Target: thioredoxin from Acholeplasmataceae.

Target sequence: MSNEKQIEDIISKNKNLILIFVKGTNCGVCHAVENRINSTFQNLYPTLDIHYLEIDNSPMFRGQHLIFTIPTLLLFYENVEIHRESRIIDFHRLNKMIKRLI

Starting minibinder sequence: QSLKYLYKYLLRRFFQLLGDMDDDEEEYAERLLEDFKTAYAQGDEPLAIYFAKQAEKYLNFIRRMRRRRRRRKKNNQ

Modelled complex:
């Protein structure tokens, strides 16, 4: 099962908050944001389900969720997209939203 | 025509739930409804249906959170 198909399955079955981060190989901003997700949210919220997708390897996810740019960060709760941010990621807003739902 | 009714229906639901949303939730719901309206005005029916479905799912999420918050409040008294 490909990674994008595994993530769609996780979204459909997960009853808790999921963070999906869509990135690319030649994207310096993506690397910096990924590092910050790992260094802050993974430690602050150990129950937060965090997954990463490479945009070039995720054509179905890209089309299904209308991903136009990278980085793109999505929050899903109970199979519902409840938030997204693209290119410039507001970690203060994200932290507030995550804290409210965990 | 039917999409016009769907937009009005979703807008009514939005206002019914407005008191149950914080500023960020309200902004996200408004963006979905605006994207629906814009796609409809452009004649892009598949895209309009996509945003309408997302908006409906989101408003249903807000309604579920309202019910859970009410139950949690009772249990914590």
């Amino acid at each position: 099962m490909s990674n994008e198909k595994q993530i769609e399955d996780i979204i459909s079955k997960n009853k808790n908050l999921i963070l999906i981060f869509v990135k690319g190989t030649n994207c310096g901003v993506c690397h910096a944001v990924e590092n910050r997700i790992n260094s802050t949210f993974q430690n602050l919220y150990p129950t937060l389900d965090i997954h990463y997708l490479e945009i070039d390897n995720s054509p179905m996810f890209r089309g299904q969720h209308l991903i136009f740019t990278i980085p793109t960060l999505l929050l899903f709760y109970e199979n519902v997209e409840i938030h997204r941010e693209s290119r410039i990621i507001d970690f203060h807003r994200l932290n507030k939203m995550i804290k409210r739902l965990i | 025509q039917s999409l016009k009714y769907l937009y009005k229906y979703l807008l009514r639901r939005f206002f019914q739930l407005l008191g149950d949303m914080d500023d960020d939730e309200e902004e996200y719901a408004e963006r979905l409804l605006e994207d629906f309206k814009t796609a409809y005005a452009q004649g892009d029916e598949p895209l309009a249906i996509y945003f309408a479905k997302q908006a409906e799912k989101y408003l249903n999420f807000i309604r579920r959170m309202r019910r859970r918050r009410r139950r949690r409040k009772k249990n914590n008294q």

Nothing here comes from measurement; all structures and effects on binding are predicted.

## Variant 1

Problem: Classify the predicted effect of binder substitution Arg64→Asp on binding as increased, decreased or unchanged.

Solution: Sharply decreased. Arg64, in helix 3, forms a salt bridge with target Glu78, whereas the shorter, acidic aspartate finds no partner and may repel that glutamate. Binder Lys57 also loses its hydrogen bond to the target Asn79 backbone, and binder Met65 leaves target Tyr77. The starting design remains the parent sequence.

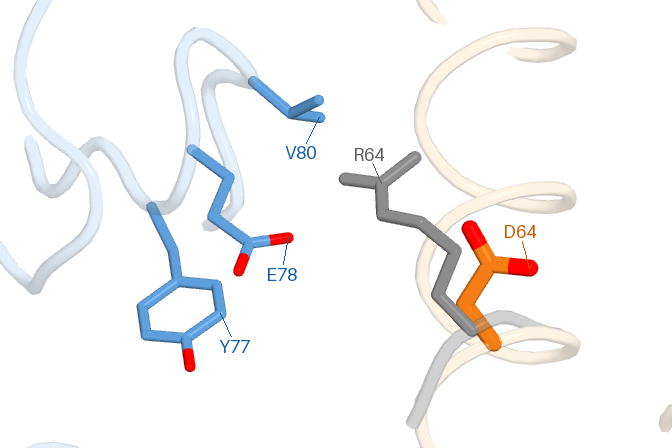
Arg64→Asp near target Tyr77, Glu78 and Val80, with the old side chain gray, the new one orange and target residues blue. Throughout, dashed lines are the polar contacts of just the one model drawn; the text follows the consensus of the predictions, so the two can differ.

## Variant 2

Problem: Is Arg13→Lys tolerated without loss of predicted affinity?

Solution: Yes, with modelled affinity about the same. This helix 1 position keeps its positive charge, and neither side chain holds a contact with the target. The parent sequence stays.

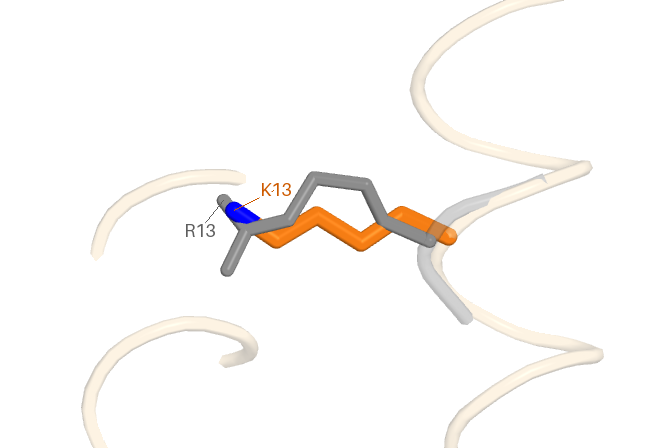
Arg13→Lys, with no target residue close enough to draw.

## Variant 3

Problem: Do Tyr28→Phe, Tyr50→Phe and Phe51→Tyr together weaken predicted binding?

Solution: No, it looks unaffected. In helix 2, Phe28 gives up the tyrosine's hydrogen bonds to target Glu81 but still lies against Glu81, Ile82 and His83. In helix 3, Phe50 keeps its contact with target Leu66, while Tyr51 only grazes Leu66 and Phe68. The rings seem to matter more than their hydroxyls. None is carried forward.

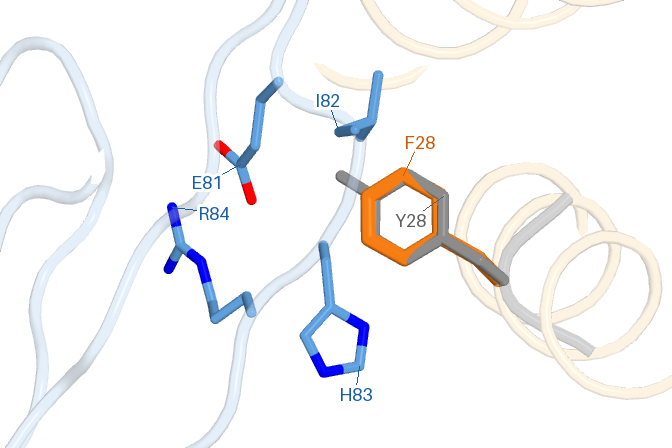
Tyr28→Phe beside target Glu81, Ile82, His83 and Arg84.

## Variant 4

Problem: Characterise the predicted binding outcome of Glu25→Gln, Tyr28→Phe and Arg66→Ala.

Solution: Improved binding. Gln25, in helix 2, trades a salt bridge with target Arg100 for a glancing contact. Phe28 again loses the hydrogen bonds but keeps its packing on target Glu81, Ile82 and His83. Position 66, in helix 3, has no lasting target contact either way. These contacts do not explain the gain, and no single substitution can be credited. This becomes the parent sequence.

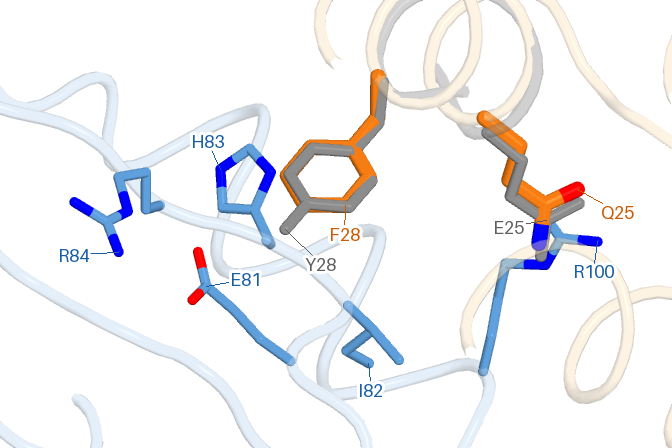
Tyr28→Phe and Glu25→Gln with target Glu81, Ile82, His83, Arg84 and Arg100.

## Variant 5

Problem: Is predicted binding increased, decreased or unchanged by Asp22→Glu, Glu27→Gln and Phe61→Arg?

Solution: Greatly decreased, and no reliable bound structure emerges. In the parent sequence, loop residue Asp22 pairs with target Arg100, helix 2 residue Glu27 pairs with target Arg93, and Phe61 in helix 3 rests on target Tyr77, Val80 and Ile82. Putting a charge into that hydrophobic patch is a plausible cause, though not an isolated one. All are discarded.

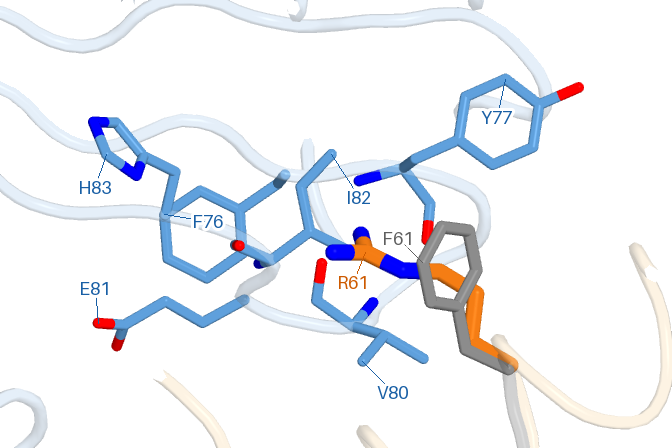
Phe61→Arg overlaid on the parent's pose, near target Tyr77, Val80 and Ile82.

## Variant 6

Problem: Can Glu26→Lys be made without loss of predicted affinity?

Solution: Yes, and modelled affinity even improves. Neither side chain at this helix 2 position engages the target steadily. Elsewhere, binder Arg69 no longer sits close to the like charge of target Arg100, so the charge reversal may indirectly relieve repulsion. Lys26 joins the parent sequence.

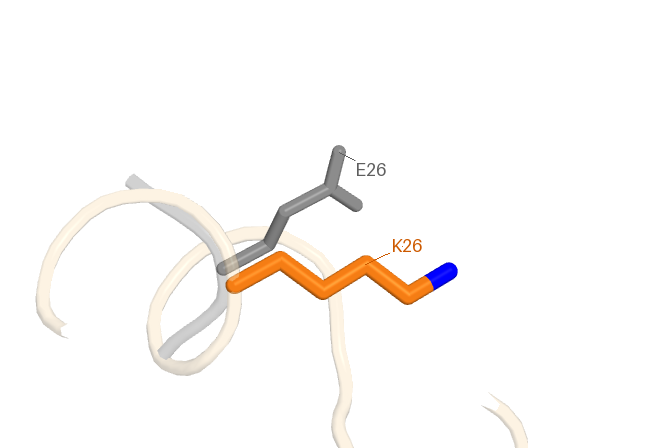
Glu26→Lys, with no target residue within drawing range.

## Variant 7

Problem: Does combining Leu47→Ala, Phe51→Tyr and Lys57→Gln weaken predicted binding?

Solution: No, it strengthens it. All lie in helix 3. Position 47 still just brushes target Leu66, and Tyr51 packs against that leucine as phenylalanine did. Gln57 stays on target Val80 but loses the hydrogen bond to the Asn79 backbone.

Binder Tyr50 now packs on target His65 and hydrogen-bonds to its backbone, and binder Asp24 settles against target Arg93, although binder Phe61 leaves Val80. A small reseating of the binder may explain the gain, which belongs to the set. All three enter the parent sequence.

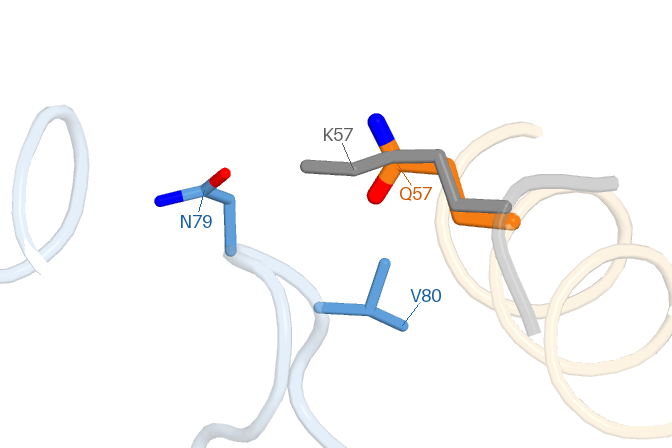
Lys57→Gln beside target Asn79 and Val80.

## Variant 8

Problem: Characterise the computed binding outcome of Tyr58→Trp.

Solution: Severely impaired binding. Both rings, in helix 3, pack against target Ile82, so the contacts do not explain the loss. The larger indole may fit poorly against this target strand. Tyr58 is retained.

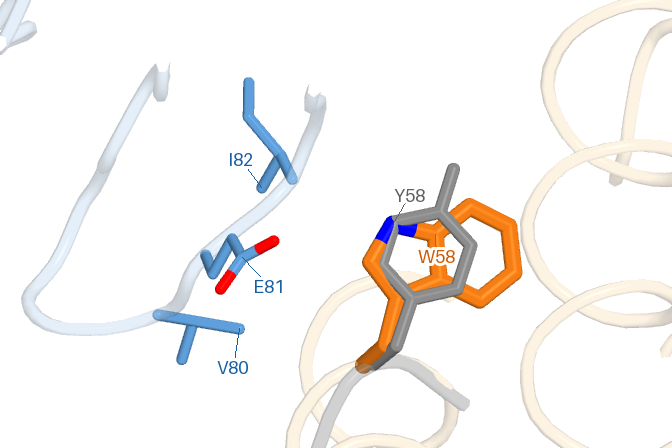
Tyr58→Trp beside target Val80, Glu81 and Ile82.

## Variant 9

Problem: Classify the predicted effect of Glu27→Lys, Phe61→Ile and Arg68→Asn on binding.

Solution: Strongly decreased. Lys27 loses the glutamate's faint contact with target Arg93. Ile61 lies against target Glu78 and Val80 instead of Tyr77 and Ile82, suggesting that a branched side chain cannot stand in for the flat ring. Asn68, in helix 3, loses the salt bridge to target Glu78, and binder Gln54 loses its hydrogen bond to target Glu81. Any of these could contribute. The parent sequence stands.

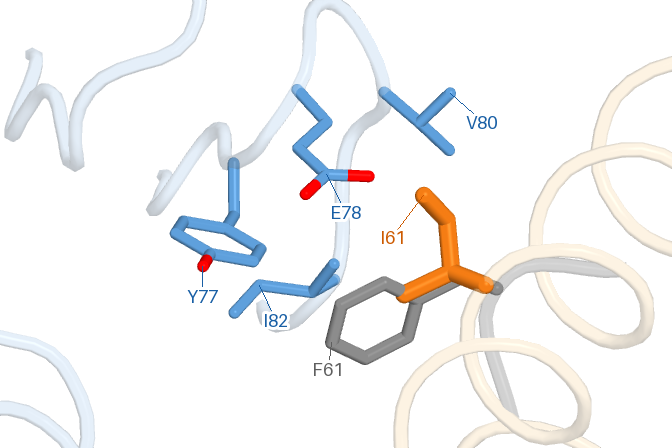
Phe61→Ile among target Tyr77, Glu78, Val80 and Ile82.

## Variant 10

Problem: Are Tyr50→Phe, Lys53→Arg and Gln57→Ala tolerated without loss of predicted affinity?

Solution: Yes, modelled affinity is essentially unchanged. Phe50 loses hydrogen bonds to target Arg84 and the His65 backbone but still covers His65 and Leu66. Position 53, also in helix 3, stays out of steady contact. Even the small Ala57 reaches target Val80, so a long side chain seems unnecessary there. None is adopted.

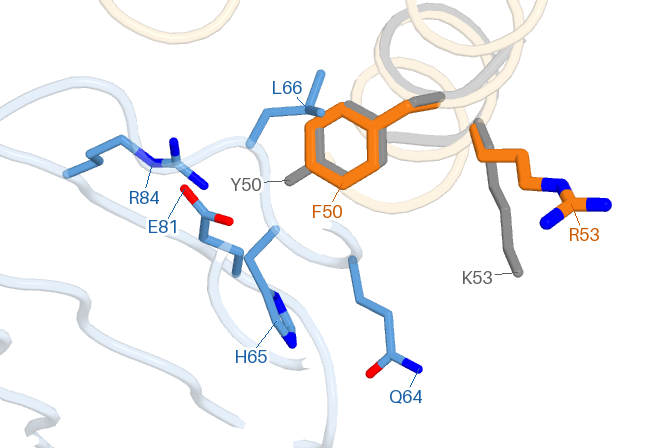
Tyr50→Phe and Lys53→Arg with target Gln64, His65, Leu66, Glu81 and Arg84.

## Variant 11

Problem: Does Tyr50→Phe alone weaken predicted binding?

Solution: No, it appears unaffected. The hydrogen bonds to target His65 and Arg84 disappear, while the ring stays on His65 and Leu66. Those bonds evidently add little, perhaps because water is an equally good partner. The parent sequence keeps Tyr50.

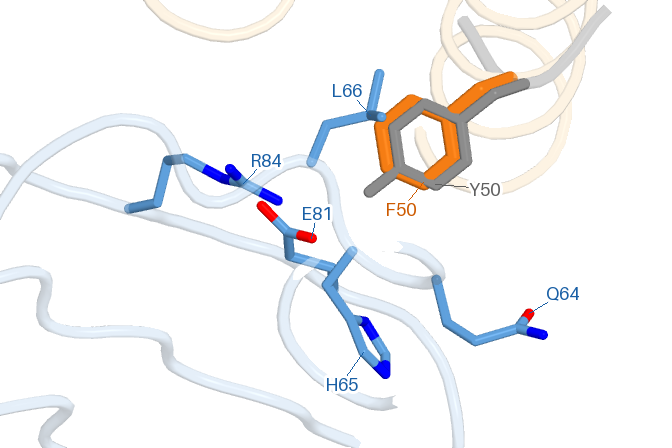
Tyr50→Phe near target His65, Leu66 and Arg84.

## Variant 12

Problem: Characterise the predicted binding outcome of Phe28→Gly, Met65→Gln and Arg68→Tyr.

Solution: Heavily impaired binding, with no dependable placement on the target. Glycine removes the ring that covered target Glu81, Ile82 and His83, and may loosen helix 2. Glutamine puts a polar group where Met65, in helix 3, met target Tyr77, and tyrosine lacks the charge that paired with target Glu78. Their shares of the loss are unknown, and none is kept.

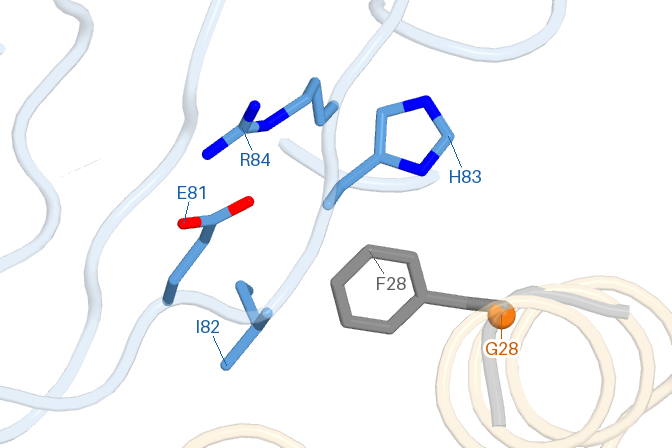
Phe28→Gly overlaid on the parent's pose, near target Glu81, Ile82 and His83.

## Variant 13

Problem: Do Asp22→Pro, Asp24→Gly and Phe28→Tyr increase, decrease or preserve predicted binding?

Solution: They decrease it greatly. Pro22 only skims target Arg100, where aspartate formed a salt bridge. Gly24, in helix 2, gives up salt bridges to target Arg93 and Lys96 and packing on Arg93 and Met97. Tyr28 regains a hydrogen bond to target Glu81 and packs on Ile82 and His83. Since the starting design accommodates that tyrosine, losing the acids that face the basic target helix is the likelier cause. The parent sequence stays.

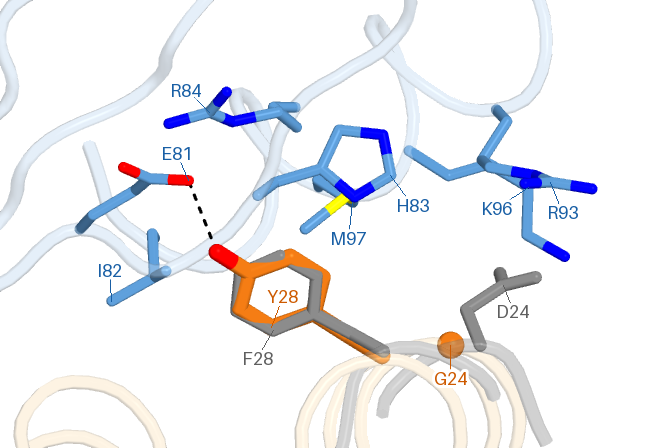
Phe28→Tyr and Asp24→Gly with target Glu81, Ile82, His83, Arg93, Lys96 and Met97.

## Variant 14

Problem: Is the combination of Phe36→Leu, Tyr50→Phe and Arg63→Glu tolerated without loss of predicted affinity?

Solution: Yes, with little change in modelled affinity. Positions 36 in helix 2 and 63 in helix 3 make no sustained target contact before or after. Phe50 again keeps its packing on target His65 and Leu66 without the hydrogen bonds. Binder Arg31 comes near the like-charged target Arg93, at no evident overall cost. The variant is not carried forward.

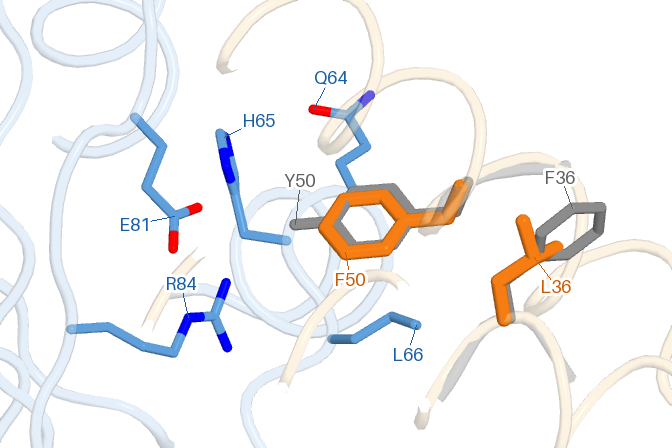
Tyr50→Phe and Phe36→Leu, with target His65, Leu66 and Arg84.

## Variant 15

Problem: Do Glu27→Asp, Tyr51→Phe and Gln54→Met weaken predicted binding?

Solution: Yes, by a wide margin. The shorter Asp27 loses a marginal contact with target Arg93, while Phe51 still sits on target Leu66. Met54, in helix 3, lies against target Glu81 without the glutamine's hydrogen bond, and binder Tyr50 loses its bond to target Arg84. A nonpolar side chain against the Glu81 carboxylate may be costly, though this is not tested alone. All are dropped.

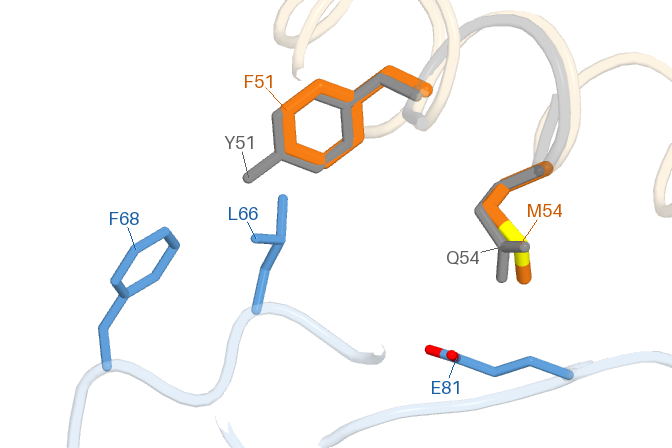
Tyr51→Phe and Gln54→Met near target Leu66, Phe68 and Glu81.

## Variant 16

Problem: What is the predicted binding outcome of Asp22→Tyr, Arg64→Ala and Arg68→Leu?

Solution: Impaired binding. Tyr22 packs against target Arg100 in place of a salt bridge, and neither Ala64 nor Leu68 holds target Glu78. Binder Asp24 picks up Arg100 but loses its bridge to target Lys96 and its packing on Arg93, while binder Met65 leaves target Tyr77. The loss is milder than with Arg64→Asp, which would fit an acid at position 64 adding repulsion, though the variants differ elsewhere too. The parent sequence is retained.

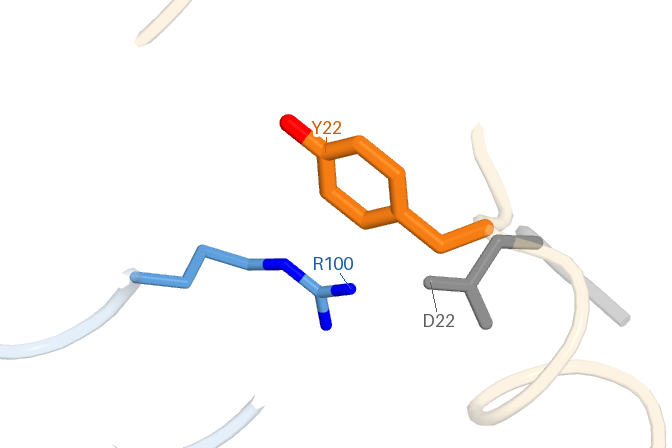
Asp22→Tyr beside target Arg100.

## Variant 17

Problem: Classify predicted binding after Phe28→Met, Tyr50→Gln and Arg64→Gln as increased, decreased or unchanged.

Solution: Drastically decreased, leaving the bound arrangement uncertain. The variant removes the ring on target Glu81, Ile82 and His83, the ring on target His65 and Leu66, and a charge paired with target Glu78. Flexible, neutral side chains apparently cannot replace all of these at once. None is adopted.

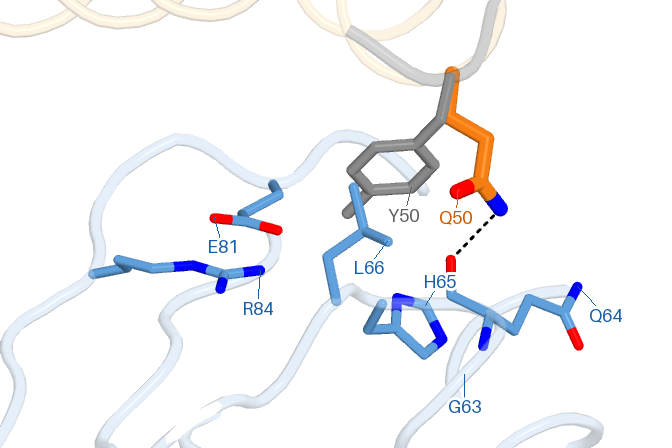
Tyr50→Gln overlaid on the parent's pose, near target His65, Leu66 and Arg84.

## Variant 18

Problem: Is Asn75→Lys tolerated without loss of predicted affinity?

Solution: Yes, computed affinity stays about level. The position is at the far end of helix 3, where neither residue holds on to the target. The parent sequence is unchanged.

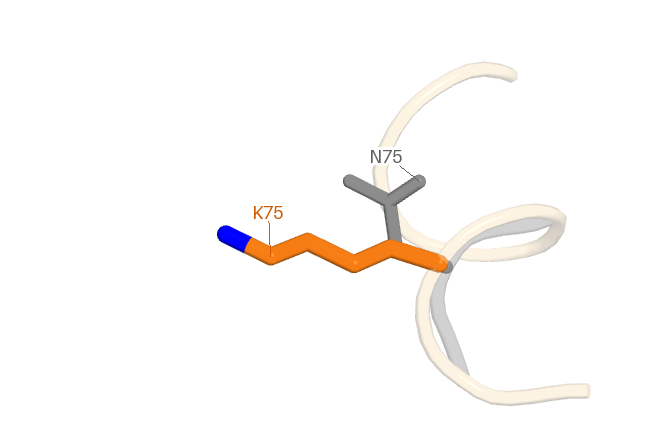
Asn75→Lys, with no target residue near enough to show.

## What the target favors

The best design is variant 7, which carries Glu25→Gln, Glu26→Lys, Tyr28→Phe, Leu47→Ala, Phe51→Tyr, Lys57→Gln and Arg66→Ala. It is predicted to bind far better than the starting design, with a confidently modelled interface.

Final sequence: QSLKYLYKYLLRRFFQLLGDMDDDQKEFAERLLEDFKTAYAQGDEPAAIYYAKQAEQYLNFIRRMARRRRRRKKNNQ

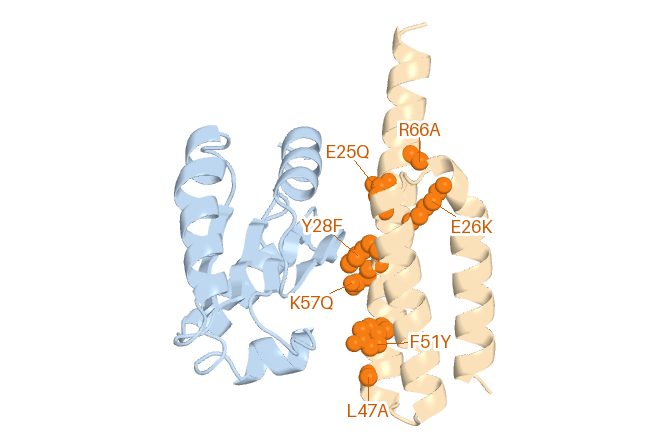
The final complex, with the target pale blue, the binder pale orange and side chains that differ from the start as orange spheres.

The predictions favor aromatic binder residues along the target's strands: Phe28 on Glu81, Ile82 and His83, Tyr58 on Ile82, and Phe61 on Tyr77 and Ile82, with binder Met65 also on Tyr77. Rings at binder positions 50 and 51 cover target His65 and Leu66, and the hydroxyl at 50 appears optional. Binder Gln54 offers target Glu81 a polar partner, while position 57 can be small.

They also favor complementary charge at either side: binder Asp22 and Asp24 facing target Arg93, Lys96 and Arg100, and binder Arg64 and Arg68 facing target Glu78. Lysine is preferred over glutamate at binder position 26, despite making no steady contact.

The clearest things to avoid, each predicted to be costly alone, are aspartate at 64 and tryptophan at 58. Combined substitutions also argue, less directly, against removing the rings at 28, 50 and 61, the acids at 22 and 24, the amide at 54 or the arginine at 68.